# Editing a nanobody against a STAS/SEC14 domain-containing protein

The target was a STAS/SEC14 domain-containing protein from Rhodospirillales.

Target sequence, possibly a single domain: MIELLPETKGNLIAVKMSGTVTEADMDMYFGRVEEIFLQERIEHLLLDWSELDGWAPGARTVGTWFGMHHRALMGRVAVLADNIWEDETVRITDIFQSATVRRFTPAEREKAMAWIREG

Starting nanobody, numbered sequentially rather than by an antibody scheme: QVQLVESGGGLVQPGGRLRLSCAASGFESGDILLQWYRQSPGTERELVAAIVISPEFTDYGDSVKGRFTISRDNAKTTVYLEMNSLKPEDTATYYCSARAGLRQYWGRGTQVTVSS

Modelled complex:
């Protein structure tokens, strides 16, 4: 499942991914987030993977393709993730070539938000 | 006009090999996600393989990992599916798909039949 978080405000999009994320979840997320990008000058992203179990086939490629549309993002990308997602966090860095990407543990949500606000 | 044309399907024995091709045309410049799906009668379409070009990233359905390889030509106009160690369970219509500009496009499909 993918959901927009209440921290989504101003120039920040905050998204939580939970359970097994499917290709259909990514399609729905893409449509909602793209509308925000059209209305706002988004600079920062929070990806909350604290309850993520995995990716169904195709979900990761749709997500990568969508992220590439926004690879010129200039701000900060925080990933709340257990270390089992280290390789996926590196992949986020490859997608967002101009942004500064940093992983935080799930317990470090407030630290991640403070870091985003500094940017 | 966007067009996706699959080729290379056919009848093959278990353990055999096939290479499917998808010629993609009519796309405006930009990033494209290219995919292979398959569908057997009475089932839903399932992802077989997908490729994003820059950065290059691939993914595969669980049942084909290690046996199938997706790739593309240097001009990024043709995508391939190399299918090795084919099994009767791989029998399906294989569809090329592309995502570009928030839209998904489909080819007409090519039949692959794995039977002795």
């Amino acid at each position: 499942m993918i959901e927009l978080l209440p921290e989504t405000k101003g120039n920040l999009i905050a998204v939580k991914m939970s359970g097994t994320v499917t290709e259909a979840d990514m399609d729905m997320y893409f449509g909602r987030v793209e509308e925000i990008f059209l209305q706002e000058r988004i600079e920062h992203l929070l990806l909350d993977w604290s309850e993520l179990d995995g990716w169904a086939p195709g979900a990761r490629t749709v997500g990568t393709w969508f992220g590439m549309h926004h690879r010129a993002l200039m701000g900060r990308v925080a990933v709340l993730a257990d270390n089992i997602w280290e390789d996926e966090t590196v992949r986020i860095t490859d997608i967002f070539q101009s942004a500064t990407v940093r992983r935080f543990t799930p317990a470090e949500r407030e630290k991640a938000m403070a870091w985003i606000r500094e940017g | 006009q966007v067009q996706l044309v699959e080729s290379g399907g056919g009848l093959v024995q278990p353990g055999g090999r096939l290479r499917l091709s998808c010629a993609a045309s009519g796309f405006e410049s930009g990033d494209i996600l290219l995919q292979w799906y398959r569908q057997s009668p009475g089932t839903e379409r399932e992802l077989v393989a997908a490729i994003v070009i820059s950065p290059e990233f691939t993914d595969y359905g669980d049942s084909v990992k290690g046996r199938f390889t997706i790739s593309r030509d240097n001009a990024k106009t043709t995508v391939y599916l190399e299918m090795n160690s084919l099994k009767p369970e791989d029998t399906a219509t294989y569809y090329c798909s592309a995502r570009a500009g928030l839209r998904q496009y489909w080819g007409r499909g090519t039949q692959v039949t794995v039977s002795s």

All structures and outcomes here were predicted by a model, not measured, and real binding may differ.

## CDR1, CDR2 and the helix around target Thr61

Trial 1 made A50Q/F57E/T58Y in CDR2. Binder Ala50 had rested against target Thr61, Thr58 had grazed it, and Phe57 had lain across target Arg60, Thr61, Thr64 and Arg91. Predicted binding was greatly reduced, and the starting design remained the parent sequence. The model could not place the variant reliably. Crowding near Thr61 or loss of the aromatic ring may have been responsible.

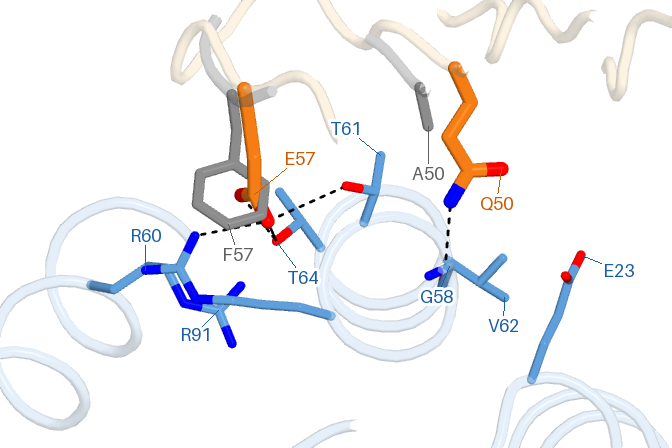
F57E and A50Q near target Arg60, Thr61, Thr64 and Arg91, with old side chains gray, new ones orange and target residues blue. These views use one predicted model apiece and draw its polar contacts as dashes; the text counts only contacts that most of the models share.

Trial 2 made D31E in CDR1. Binder Asp31 had hydrogen-bonded through its backbone to target Trp65, touched Met68 and formed a salt bridge with Arg71. The edit was predicted to be neutral and was not kept. Glu31 retained the Trp65 and Met68 contacts without the salt bridge, suggesting that this charge pair contributed little.

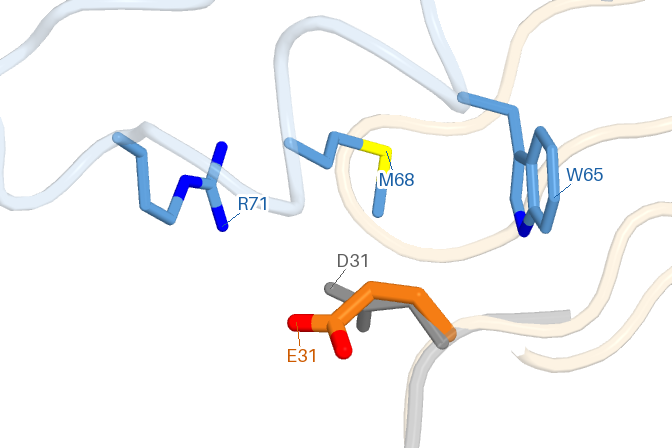
D31E beside target Trp65, Met68 and Arg71.

Trial 3 combined L33I/E56G/G101A. Binder Leu33 had nestled against target Thr61, Val62 and Trp65, while Glu56 had no lasting contact and Gly101 only brushed Trp65. By the model, this variant was less likely to bind, so it was dropped. The new residues had the same partners, but binder Asp31 and Val52 left target Met68, and binder Arg99 stopped leaning on Trp65. Altered side-chain shape or loop flexibility may have loosened the fit.

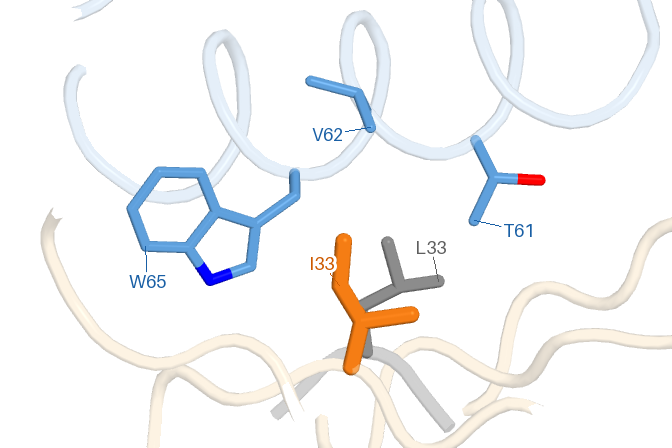
L33I against target Thr61, Val62 and Trp65.

Trial 4 made S54I in CDR2, where the backbone of binder Ser54 had hydrogen-bonded to target Arg71. Predicted binding improved, and the variant became the parent sequence. Ile54 lacked that bond and only skimmed target Met68, which also lost contact with binder Asp31 and Val52. These contacts did not explain the gain, although a bulkier, less polar residue may have suited the loop.

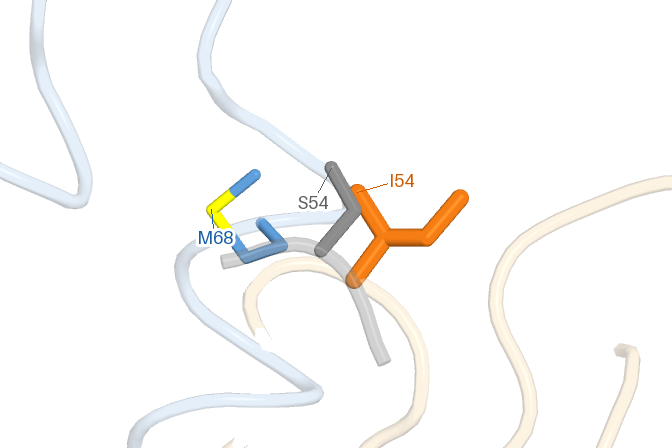
S54I near target Met68.

## CDR3 and the CDR1 edge

Trial 5 made Q104R in CDR3, at a binder glutamine with no persistent target contact. The edit was computed to be unfavorable and was discarded. Arg104 did form a salt bridge with target Glu23, so the contacts offered no explanation. An added charge pair need not help, since both partners must give up some surrounding water.

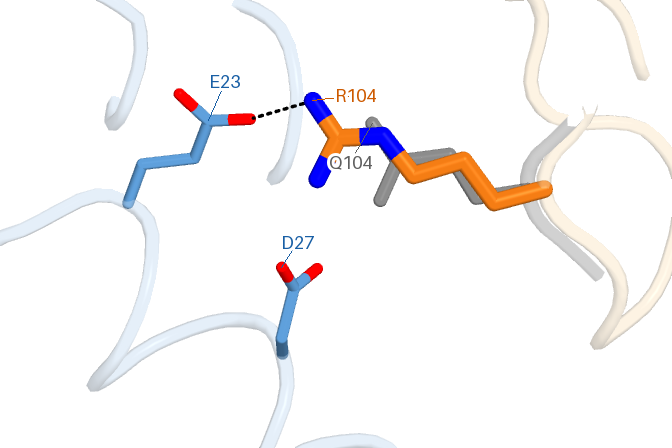
Q104R near target Glu23 and Asp27.

Trial 6 combined D31T/I32L/A100P. Binder Asp31 had held its backbone bond to target Trp65 and its salt bridge with Arg71, while Ile32 and Ala100 had only grazed Trp65. Predicted binding was reduced, leaving the parent sequence as it was. Thr31 lay against Trp65 and Met68 without either polar interaction, Leu32 still grazed Trp65, and Pro100 lost steady contact. The missing backbone bond or a proline-stiffened CDR3 could have accounted for the decline.

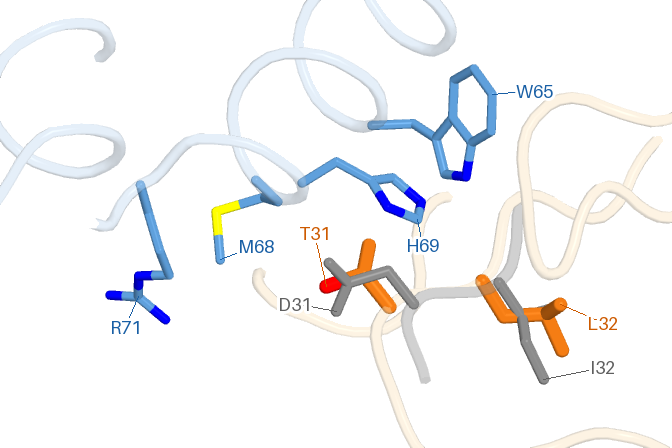
D31T and I32L near target Trp65, Met68, His69 and Arg71.

Trial 7 made D31N, removing the charge from the binder residue linked to target Trp65 and Arg71. Predicted binding was essentially unchanged, and Asp31 stayed. Asn31 gave up the salt bridge but kept the backbone bond and settled against Trp65. Again, the pairing with Arg71 appeared dispensable.

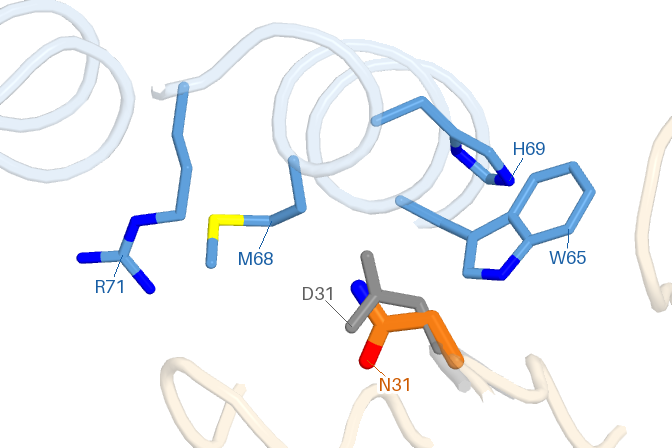
D31N near target Trp65, Met68, His69 and Arg71.

Trial 8 made G101E in CDR3, where binder Gly101 had been in marginal contact with target Trp65. This edit was predicted to be beneficial and joined S54I in the parent sequence. Glu101 was just as marginal, and binder Val52 lost its Trp65 contact, so no new interaction at this position explained the result. Replacing a flexible glycine may have steadied the loop.

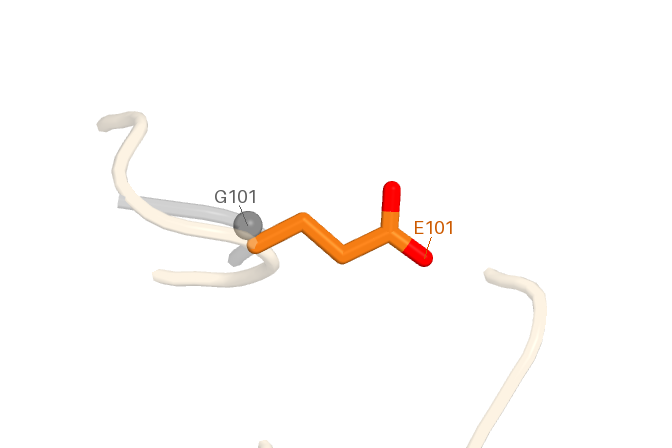
G101E, with no target residue close enough to be drawn.

## The center of the interface

Trial 9 combined L33F/V52T/P55L. Binder Leu33 had met target Thr61, Val62 and Trp65, Val52 had met Thr61 and Thr64, and Pro55 had met Thr64 and Met68. The model made this variant far less likely to bind, and it was set aside. No dependable complex emerged. A ring at 33 may have been too large, or a hydroxyl at 52 poorly suited to burial.

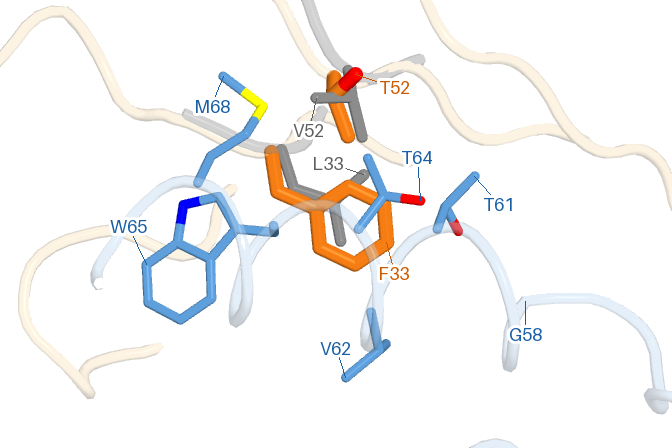
L33F and V52T near target Thr61, Val62, Thr64 and Trp65.

Trial 10 combined F57E/D59S/E101L. Binder Phe57 had covered target Arg60, Thr61 and Arg91. Binder Asp59 had hydrogen-bonded to the target's Gly58 backbone and paired with Arg60, while Glu101 had brushed Trp65. The combination was computed to be strongly unfavorable and was not adopted.

Glu57 nevertheless formed salt bridges with Arg60 and Arg91 and hydrogen bonds with Thr64 and the Thr61 backbone. Ser59 bonded to Thr61, and Leu101 reached target His69. Elsewhere, binder Val52 regained Trp65, Arg99 lost a backbone bond to it, and Tyr37 sat less closely against target Glu23. The new polar contacts perhaps could not repay the loss of the ring and of Asp59, though this trial also removed the favorable Glu101.

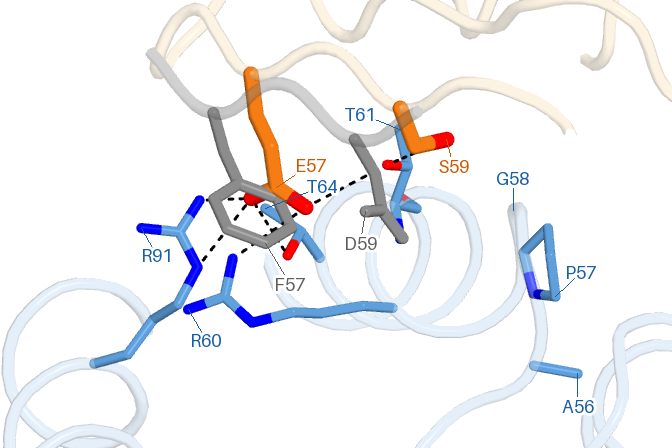
F57E and D59S near target Gly58, Arg60, Thr61, Thr64 and Arg91.

## The rim at target Met68 and Arg71

Trial 11 made D31E in the current parent sequence, whose Asp31 still engaged target Trp65 and Arg71. The edit was computed to be neither favorable nor unfavorable and was left out. Glu31 kept both interactions and added contact with Met68. Glutamate had now been neutral with and without the salt bridge, which suggested a tolerant position.

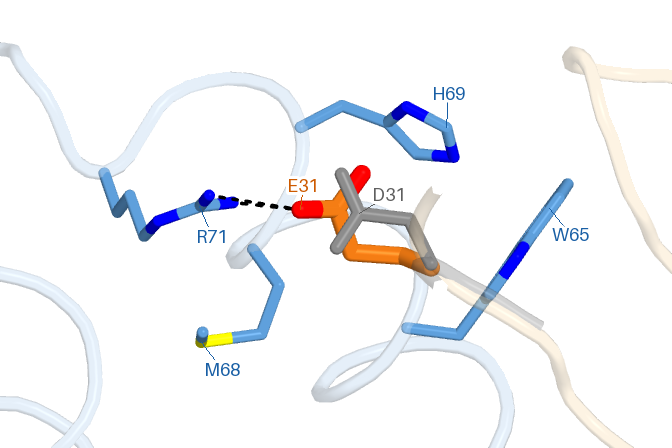
D31E near target Trp65, Met68, His69 and Arg71.

Trial 12 made I54Y, replacing a binder isoleucine that only skimmed target Met68. By the model, the variant was about as likely to bind as the parent sequence, which kept Ile54. Tyr54 made fuller contact with Met68. The site seemed to have room for a ring without rewarding the extra surface.

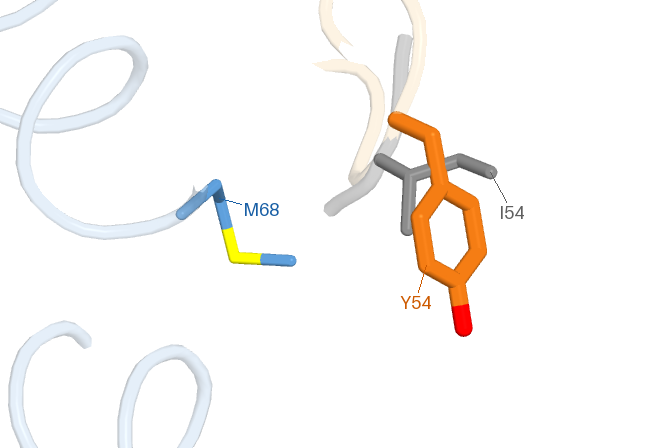
I54Y beside target Met68.

## From target Glu23 across the Trp65 helix

Trial 13 combined L33Y/I54W/F57R. Binder Leu33 had fitted against target Thr61, Val62 and Trp65, Ile54 had grazed Met68, and Phe57 had covered Arg60, Thr61 and Arg91. The set was predicted to be severely deleterious and was rejected. Its placement was too uncertain to assign contacts. Tyr33 may have crowded the helix, and Arg57 would have put positive charge beside the target's arginines.

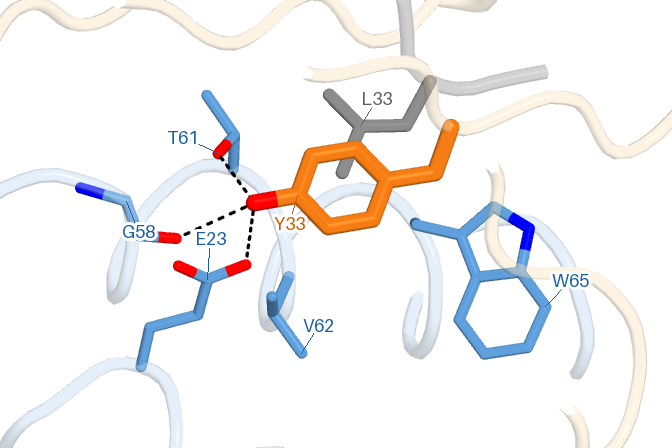
L33Y near target Thr61, Val62 and Trp65.

Trial 14 combined L33W/Q35N/P55L. Besides replacing binder Leu33 at that same patch, it changed Gln35, which had hydrogen-bonded to target Glu23, and Pro55, which had touched Thr64 and Met68. Predicted binding was sharply reduced, and none of the edits was kept. The model found no convincing arrangement. Tryptophan may have overfilled the leucine's space, while the shorter asparagine may have fallen short of Glu23.

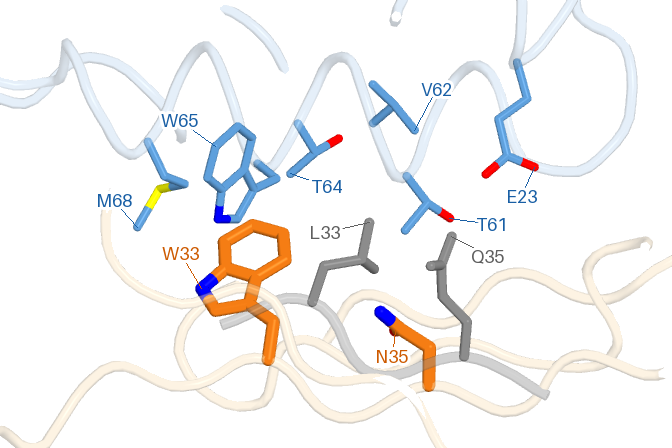
L33W and Q35N near target Glu23, Thr61, Val62 and Trp65.

Trial 15 combined Q35H/V52Y/F57S. Binder Gln35 had bonded to target Glu23, Val52 had sat against Thr61 and Thr64, and Phe57 had spanned Arg60, Thr61 and Arg91. This variant was much less likely to bind, by the model, so the parent sequence stood. With no trustworthy structure, plausible causes included crowding by Tyr52, lost coverage at Ser57 and a disturbed bond to Glu23.

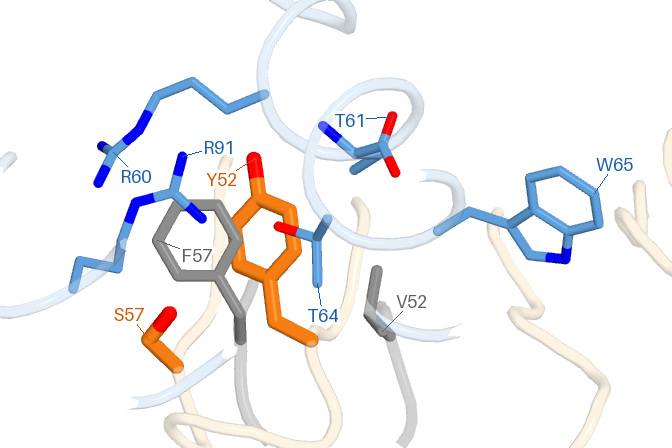
V52Y and F57S near target Arg60, Thr61, Thr64, Trp65 and Arg91.

Trial 16 combined D31N/P55I/Q104R. Binder Asp31 had engaged target Trp65 and Arg71, Pro55 had touched Thr64 and Met68, and Gln104 had just reached Glu23. Together the edits were computed to be favorable, and all were carried forward.

Asn31 lost the Arg71 salt bridge but kept its backbone bond to Trp65, added a bond to that residue's backbone and touched Met68. Ile55 lay against Met68, and Arg104 paired with Glu23. Binder Val52 regained Trp65 and Phe57 regained Thr64, while Tyr37 loosened against Glu23 but kept its hydrogen bond. A better fit along the helix may have helped. No single edit could be credited: on an earlier parent sequence D31N had been neutral and Q104R unfavorable, and P55I was never tried alone.

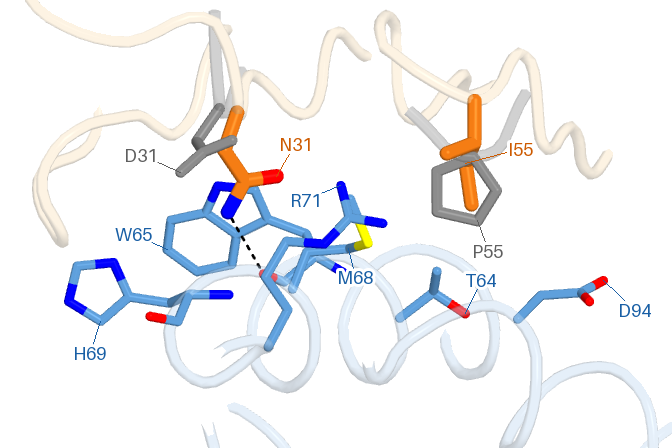
D31N and P55I near target Thr64, Trp65, Met68 and Arg71.

## What this target wants from a binder

The best design carried D31N/S54I/P55I/G101E/Q104R. Its predicted binding was greatly improved over the start, and its interface was modelled with confidence.

Final sequence: QVQLVESGGGLVQPGGRLRLSCAASGFESGNILLQWYRQSPGTERELVAAIVIIIEFTDYGDSVKGRFTISRDNAKTTVYLEMNSLKPEDTATYYCSARAELRRYWGRGTQVTVSS

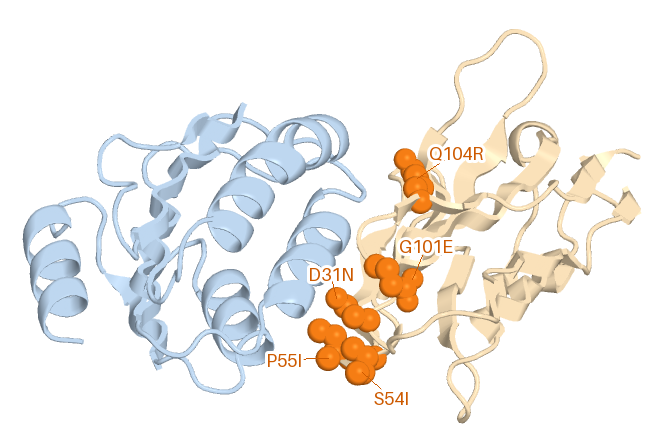
The final complex, with the target pale blue, the binder pale orange and side chains differing from the start as orange spheres.

The predictions favored keeping a nonpolar center against the target helix bearing Thr61, Val62, Thr64 and Trp65. It consisted of compact binder residues Leu33, Ala50 and Val52, with the ring of Phe57 extending over target Arg60 and Arg91. Binder Leu47 met target Pro57 on one flank, and Leu102 met Glu34, Trp65, Phe66 and His69 on the other, though neither leucine was varied.

Polar groups surrounded this center. Binder Gln35 and Tyr37 hydrogen-bonded to target Glu23, Arg99 paired with Glu23 and Asp27, and Asp59 engaged Gly58 and Arg60. Binder position 31 accepted Asp, Glu or Asn, each preserving the backbone bond to target Trp65.

The gains came at the edges. The model preferred Ile to Ser at binder position 54, where Tyr did about as well as Ile, and Glu to Gly at 101. Ile55 and Arg104 were supported only in combination with Asn31.

The predictions argued against aromatic residues at binder positions 33 or 52, charged or small polar replacements for Phe57, and changes to Gln35, although each was tested only alongside other edits. They also gave no reason to pursue salt bridges for their own sake, since adding one did not reliably improve predicted binding.